The starting design, an 81-residue minibinder directed against an acetyltransferase from Actinomycetes, could not be placed on its target with any confidence.

Target sequence: MIVRLAGDEDFPGFLGLAAQVEHWFGPMVEEVGFHDAVREHIRRSRALVAVSSGPELLGGLLFGAEASTHHVHWLVISEQARGKGVGRALMSDATRRWVRGPGSIEVVTFGADHPGAVASGARVFYERLGFAPAEPADPGPEGGPRQIYRRTVT

Starting binder sequence: MKRKLKWMNNGLGILEGSDEPVYPLVRKKDGKWVVLLYAYKDEGGKRRLVLEKHEPLDSDDLDEAKAAAEEIIDEYFPDLQ

In silico complex, binder last:
């Protein structure tokens, strides 16, 4: 498994990852806003992909590097690659590249009352990466409760 | 189409035995299939997008969606024979 910066040719792979999670997070694959976000992160060298020997993406990450509070804008692991350390590898690489000095990393995921909170495993996934639940966030496009998860970087 | 698509579980197709970075994606939206196609050219070690196509189908049959993807590839890239 290799983690590298995404190139333009990885854009369809991001759509393939998004297709697997639309039932939790709402429409993405044909959404102009999602296309623009992915392409902008690729252009700014703020998108990572995890790959193996095959052409399929194991996972993808979009990162917003800031002065002290950074954001994981998007992190999706292929269904076939889950439980294999792909999420940890992507986060470690993003932290190494873009997190300078003390601060925090934030991600918005399901709130505790969201139907996908248990079924998706997303909250446990971020907790295993060292994130903790923090403030509520605005509801997602699916209308469900969302929550900030935060990890302190020392 | 002489080269075969290997279809991944996420609906992404990969051309076997091809150097051409041509990426069909089939997905179901509102009970009907949509074919998306992204194609690139390798120019000096960099990949440039040369085709982006979105083709909604009036079909709920996955095999028809895959066949439509192959037809679009054959139309735009006949030299992949």

All structures and outcomes here were computed, and none rests on a measured affinity. Each mutant was made from the incumbent, the best design up to that point, and compared with it. Mutations always refer to the binder.

The first mutant combined M8N in strand 1 with E52L in strand 5. Without a reliable starting pose, neither Met8 nor Glu52 had assignable contacts. According to the prediction, this mutant bound better than the starting design, and it became the incumbent. Asn8 lay against target Glu56, whereas Leu52 made no consistent contact. A small amide may have suited that acidic loop better than methionine, but the effects of the two mutations could not be separated.

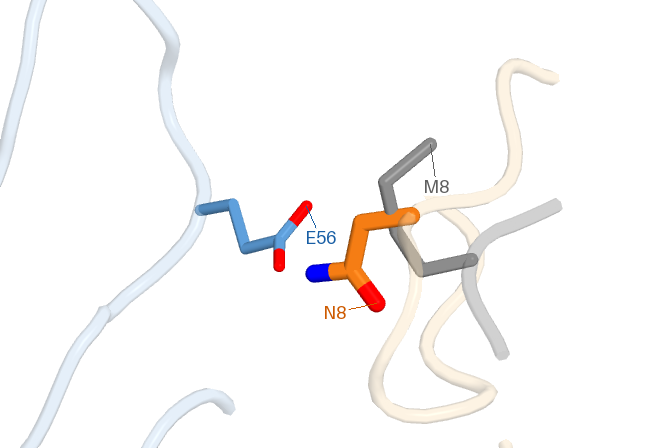
M8N beside target Glu56, with the old side chain in gray, the new one in orange and the target residue in blue. In every panel, a dashed line is a polar contact in that particular model; the discussion ignores those that don't recur across predictions.

L12M in strand 2 was paired with L49V in strand 5. Both leucines had touched target Pro12, and Leu49 had also met target Phe11 and formed a backbone hydrogen bond to target Arg39. The change sharply decreased predicted affinity and was not kept. No dependable pose remained, suggesting that the shape of one or both leucines mattered beyond their hydrophobicity.

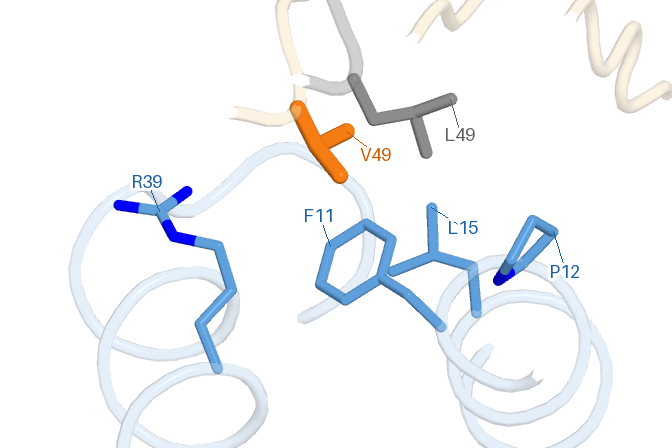
L49V with target Phe11, Pro12, Leu15 and Arg39.

Y38F removed the hydroxyl from Tyr38 in strand 4, which had rested against target Leu15 and His35 and hydrogen-bonded to the backbone of target Val29. Modelled engagement with the target intensified, and the mutation was carried forward. Phe38 contacted target Leu15 and Val29 without the hydrogen bond. A plain aromatic ring probably suited these nonpolar neighbours, since a buried hydroxyl does not always repay the cost of shedding water.

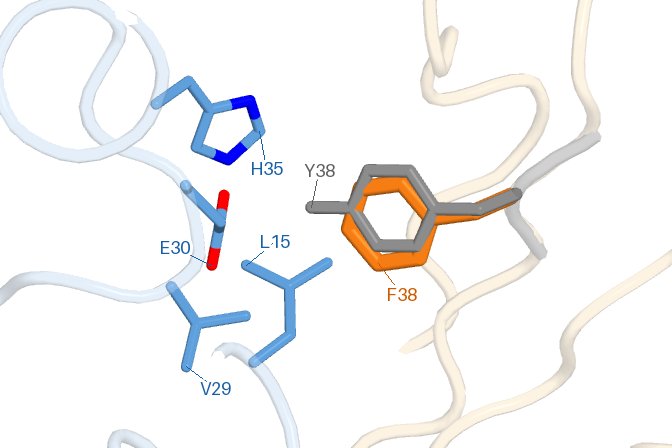
Y38F among target Leu15, Val29, Glu30 and His35.

L36F enlarged Leu36, a strand 4 residue that had only grazed target Val29 and Glu30. The predicted effect on affinity was severely detrimental, and the incumbent stood. The mutant could not be positioned reliably. A lightly contacting residue may still have little spare room, and the ring perhaps crowded the target or neighbouring binder side chains.

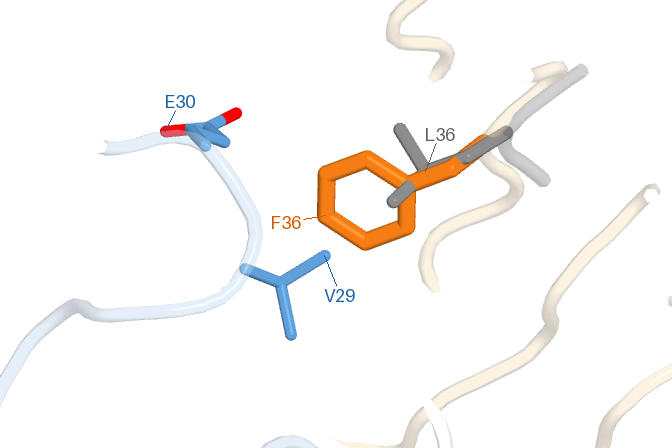
L36F near target Val29 and Glu30.

In strand 3, R27Y replaced an arginine that had formed salt bridges with target Glu22 and Glu30. Scoring suggested much poorer binding, so Arg27 was retained. The model no longer settled on a pose. Tyrosine cannot supply a positive charge to two carboxylates, and the loss of that pairing was the likeliest cause.

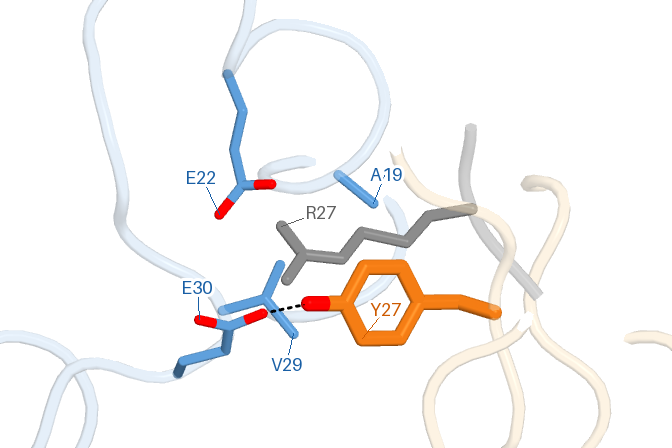
R27Y with target Ala19, Glu22, Val29 and Glu30.

The next mutant carried L25Y in strand 3 and Y40V in strand 4. Leu25 had contacted target Leu15, while Tyr40 had lain against target Pro12 and hydrogen-bonded to the backbone of target Asp8. The mutant was predicted to bind far worse than the incumbent and was set aside. Its placement was uncertain. Crowding at position 25, lost reach and hydrogen bonding at position 40, or both could have been responsible.

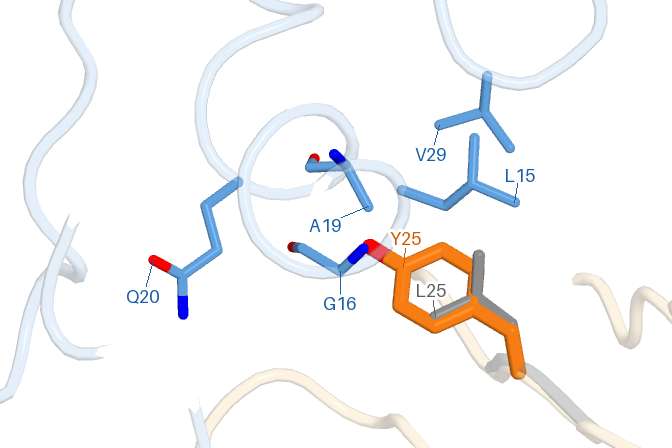
L25Y laid onto the incumbent's pose, with target Leu15, Gly16, Ala19, Gln20 and Val29.

N9Q lengthened a loop side chain by one methylene group. Asn9 had touched target Glu56 and Gln80, with a hydrogen bond to that glutamate and a backbone hydrogen bond to target Gln20. The change greatly lowered computed affinity and was not adopted. Gln9 kept the same partners, but its hydrogen bond to target Glu56 now involved the backbone. The longer side chain may have carried the amide beyond its best position.

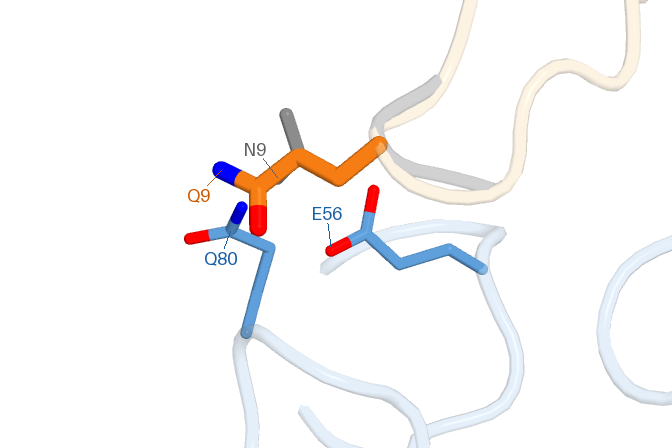
N9Q beside target Glu56 and Gln80.

N10L altered the adjacent loop residue. Asn10 had sat against target Gly16 and hydrogen-bonded to target Gln20, Ser78 and the backbone of Leu57. Predicted engagement faded, and Asn10 stayed. The binder shifted, bringing Leu10 onto target Pro12 and Leu15, binder Leu12 onto target Ala19 and Gln20, and binder Ile14 onto target Val29. Meanwhile, binder Asn8 left target Glu56, and binder Asn9 lost its hydrogen bond to that residue and its contact with target Gln80. The new packing apparently did not compensate for the lost polar network.

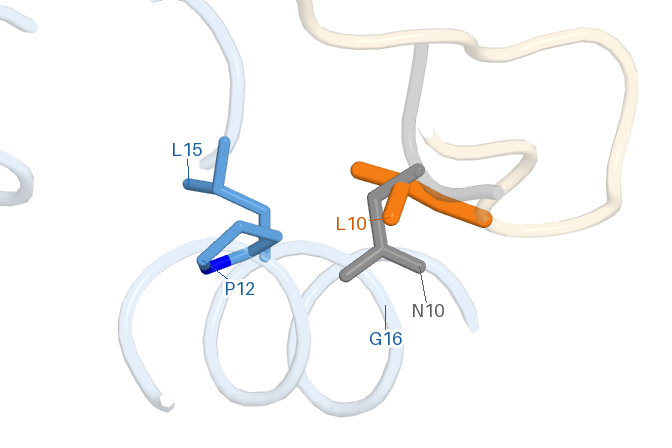
N10L with target Pro12, Leu15 and Gly16, the old binder laid onto the new pose.

R47F and L49K were introduced together in strand 5, where Arg47 had lacked a persistent partner and Leu49 had leaned on target Phe11. The expected effect on affinity was strongly detrimental, and neither was kept. No credible arrangement of the complex emerged. Placing a charge at a hydrophobic contact was a plausible cause, although Phe47 could also have contributed.

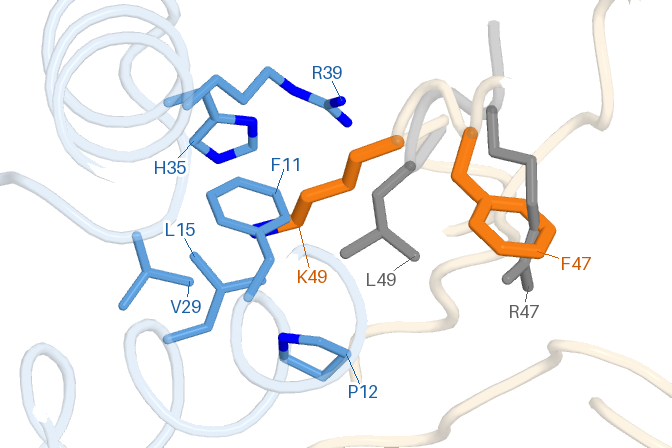
L49K and R47F laid onto the incumbent's pose, with target Phe11, Pro12, Leu15, Val29, His35 and Arg39.

Y23F took the hydroxyl off Tyr23, which had reached from strand 3 to target Pro12. The calculation pointed to much poorer binding, leaving the incumbent in place. Phe23 still touched the proline, so the contacts did not explain the loss. The same substitution had thus given opposite outcomes at binder positions 23 and 38.

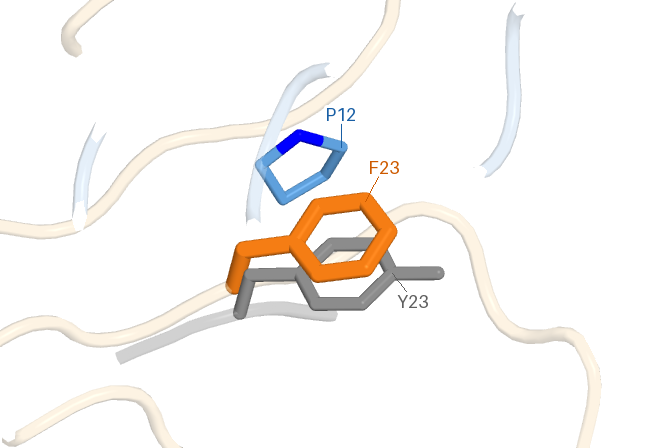
Y23F against target Pro12.

F38D was combined with R47Y. Phe38 had nestled against target Leu15 and Val29, whereas Arg47 had held no lasting contact. By prediction, this mutant bound far worse than the incumbent, and it was dropped. Its pose was unresolved. Exchanging a ring for a short carboxylate probably removed packing and put charge against a nonpolar patch, though the role of Tyr47 was not isolated.

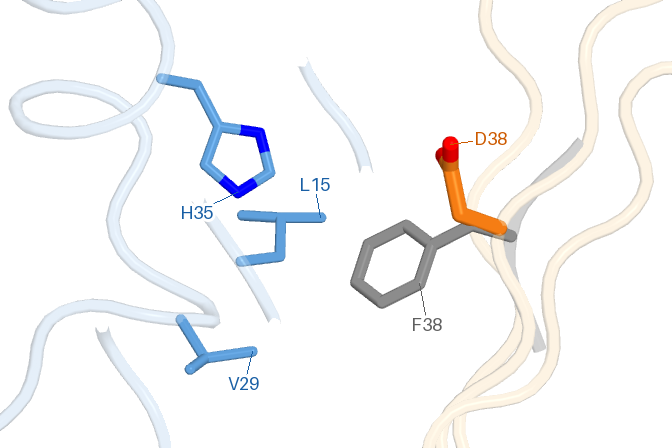
F38D laid onto the incumbent's pose, with target Leu15, Val29 and His35.

N9D and L12D placed aspartates in the loop and strand 2. Asn9 had engaged target Gln20, Glu56 and Gln80, and Leu12 had contacted target Pro12. Together the changes steeply reduced predicted affinity, and both were discarded. The binder had no well-defined position. Asp9 may have been repelled by target Glu56, while Asp12 would have offered the proline little nonpolar surface.

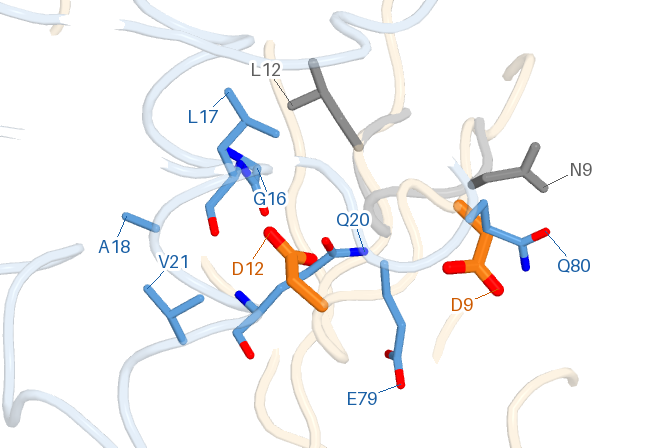
N9D and L12D laid onto the incumbent's pose, with target residues including Gly16, Gln20, Glu79 and Gln80.

Y23L exchanged the aromatic ring beside target Pro12 for a branched aliphatic side chain. Engagement fell away sharply in the model, and Tyr23 was again retained. Leu23, like Phe23, preserved the proline contact. Both replacements lacked the hydroxyl, which hinted at a role for that group, perhaps within the binder itself, that the target contacts did not reveal.

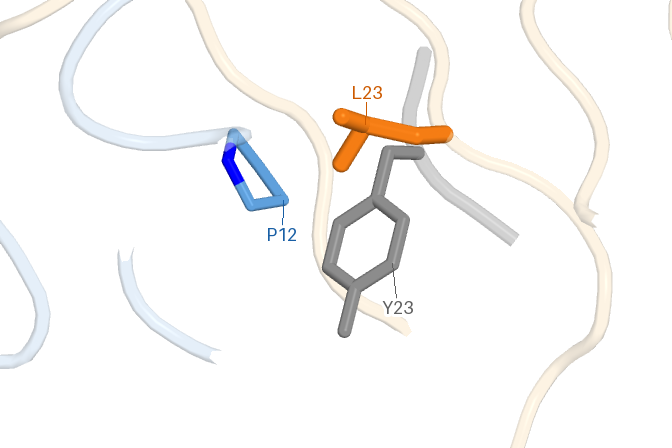
Y23L against target Pro12.

N9K and N10T changed two loop asparagines that, between them, had hydrogen-bonded to target Gln20, Glu56, Leu57 and Ser78. The computed effect on affinity was highly detrimental, and the incumbent was unchanged. No trustworthy pose was obtained. Although lysine might seem a good partner for the glutamate, its length, the shorter reach of threonine, or both probably disrupted the hydrogen-bond geometry.

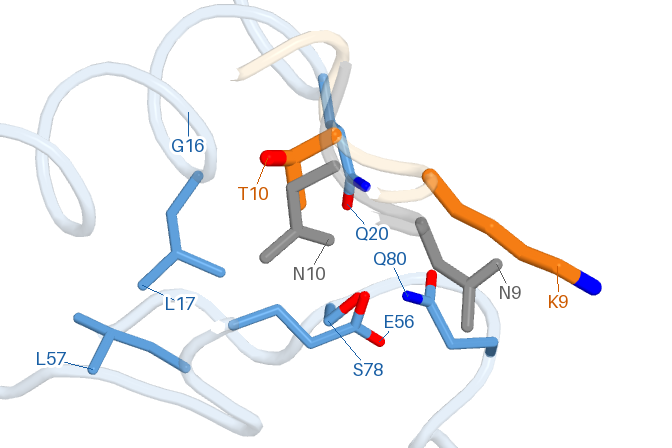
N9K and N10T with target residues including Gln20, Glu56, Leu57 and Ser78.

H54K, in strand 5, replaced a histidine that had hydrogen-bonded to target Glu30. Scoring suggested better binding, and this mutant became the incumbent. Lys54 lay along the glutamate and formed a salt bridge with it, while binder Phe38 gained contact with target His35. Unlike histidine, lysine is almost fully charged at neutral pH, which likely made it the better partner for this acidic site.

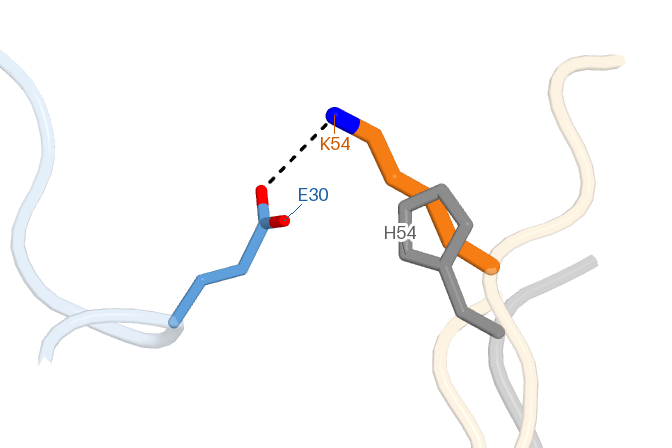
H54K beside target Glu30.

R48K exchanged one basic residue for another in strand 5, where Arg48 had formed a salt bridge with target Asp36. The mutant was predicted to bind about as well as the incumbent, which was kept. Lys48 had no stable target contact, and binder Asn9 gained a backbone hydrogen bond to target Glu56. Either the salt bridge contributed little, or the new bond may have offset its loss.

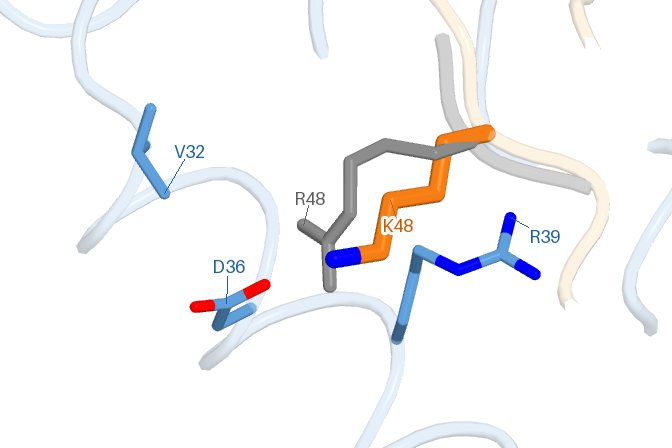
R48K with target Val32, Asp36 and Arg39.

Y40V was then made alone. In this incumbent, Tyr40 had merely brushed target Asp8, Phe11 and Pro12. The change greatly decreased predicted affinity and was rejected. The complex could no longer be modelled with confidence. Such light contacts did not account for so large an effect, and the ring may have supported neighbouring binder residues. Y40V might therefore have sufficed for the earlier loss with L25Y, whose own effect remained unknown.

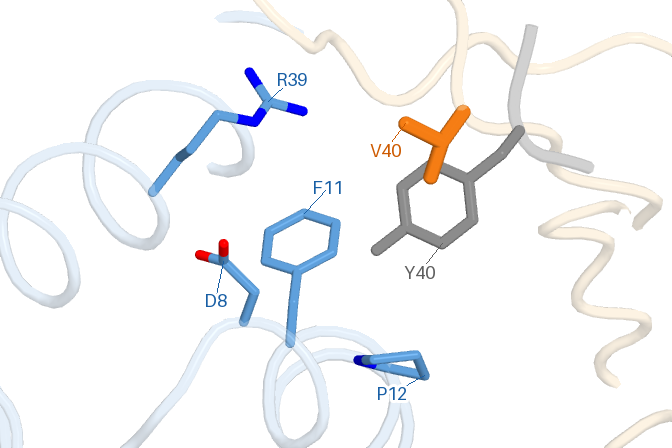
Y40V with target Asp8, Phe11, Pro12 and Arg39.

The best design of the series carried M8N, Y38F, E52L and H54K. It ranked far above the starting design and had a confidently predicted interface.

Final binder sequence: MKRKLKWNNNGLGILEGSDEPVYPLVRKKDGKWVVLLFAYKDEGGKRRLVLLKKEPLDSDDLDEAKAAAEEIIDEYFPDLQ

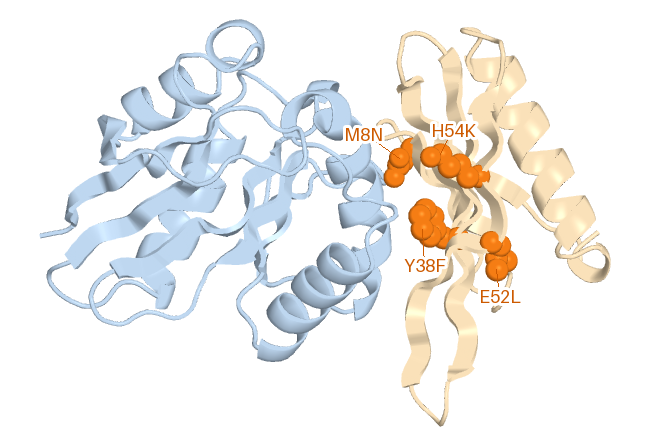
The final complex, with the target in pale blue, the binder in pale orange and side chains that differ from the start as orange spheres.

Overall, the predictions favored a binder that matched three regions of the target. The first was a largely nonpolar surface comprising target Phe11, Pro12, Leu15, Ala19 and Val29, covered by binder Leu12, Tyr23, Leu25, Phe38 and Leu49. Phenylalanine was preferred to tyrosine at position 38, whereas tyrosine outranked both alternatives at position 23. The second was the acidic pair of target Glu22 and Glu30, where long, positively charged side chains were favored at binder positions 27 and 54. The salt bridge from binder Arg48 to target Asp36 appeared less important. The third was a polar site around target Gln20, Glu56, Ser78 and Gln80, best served by the short, neutral amides of binder Asn9 and Asn10, with Asn8 alongside.

The predictions disfavored lengthening Asn9, making position 10 hydrophobic or replacing Arg27 with tyrosine. Mutants that put charge on the binder's nonpolar face at position 12, 38 or 49 also ranked far lower, although each carried a second mutation. Even at the lightly contacting positions 36 and 40, the predictions favored keeping leucine and tyrosine, respectively, and avoiding a bulkier ring at the former or a small branched side chain at the latter.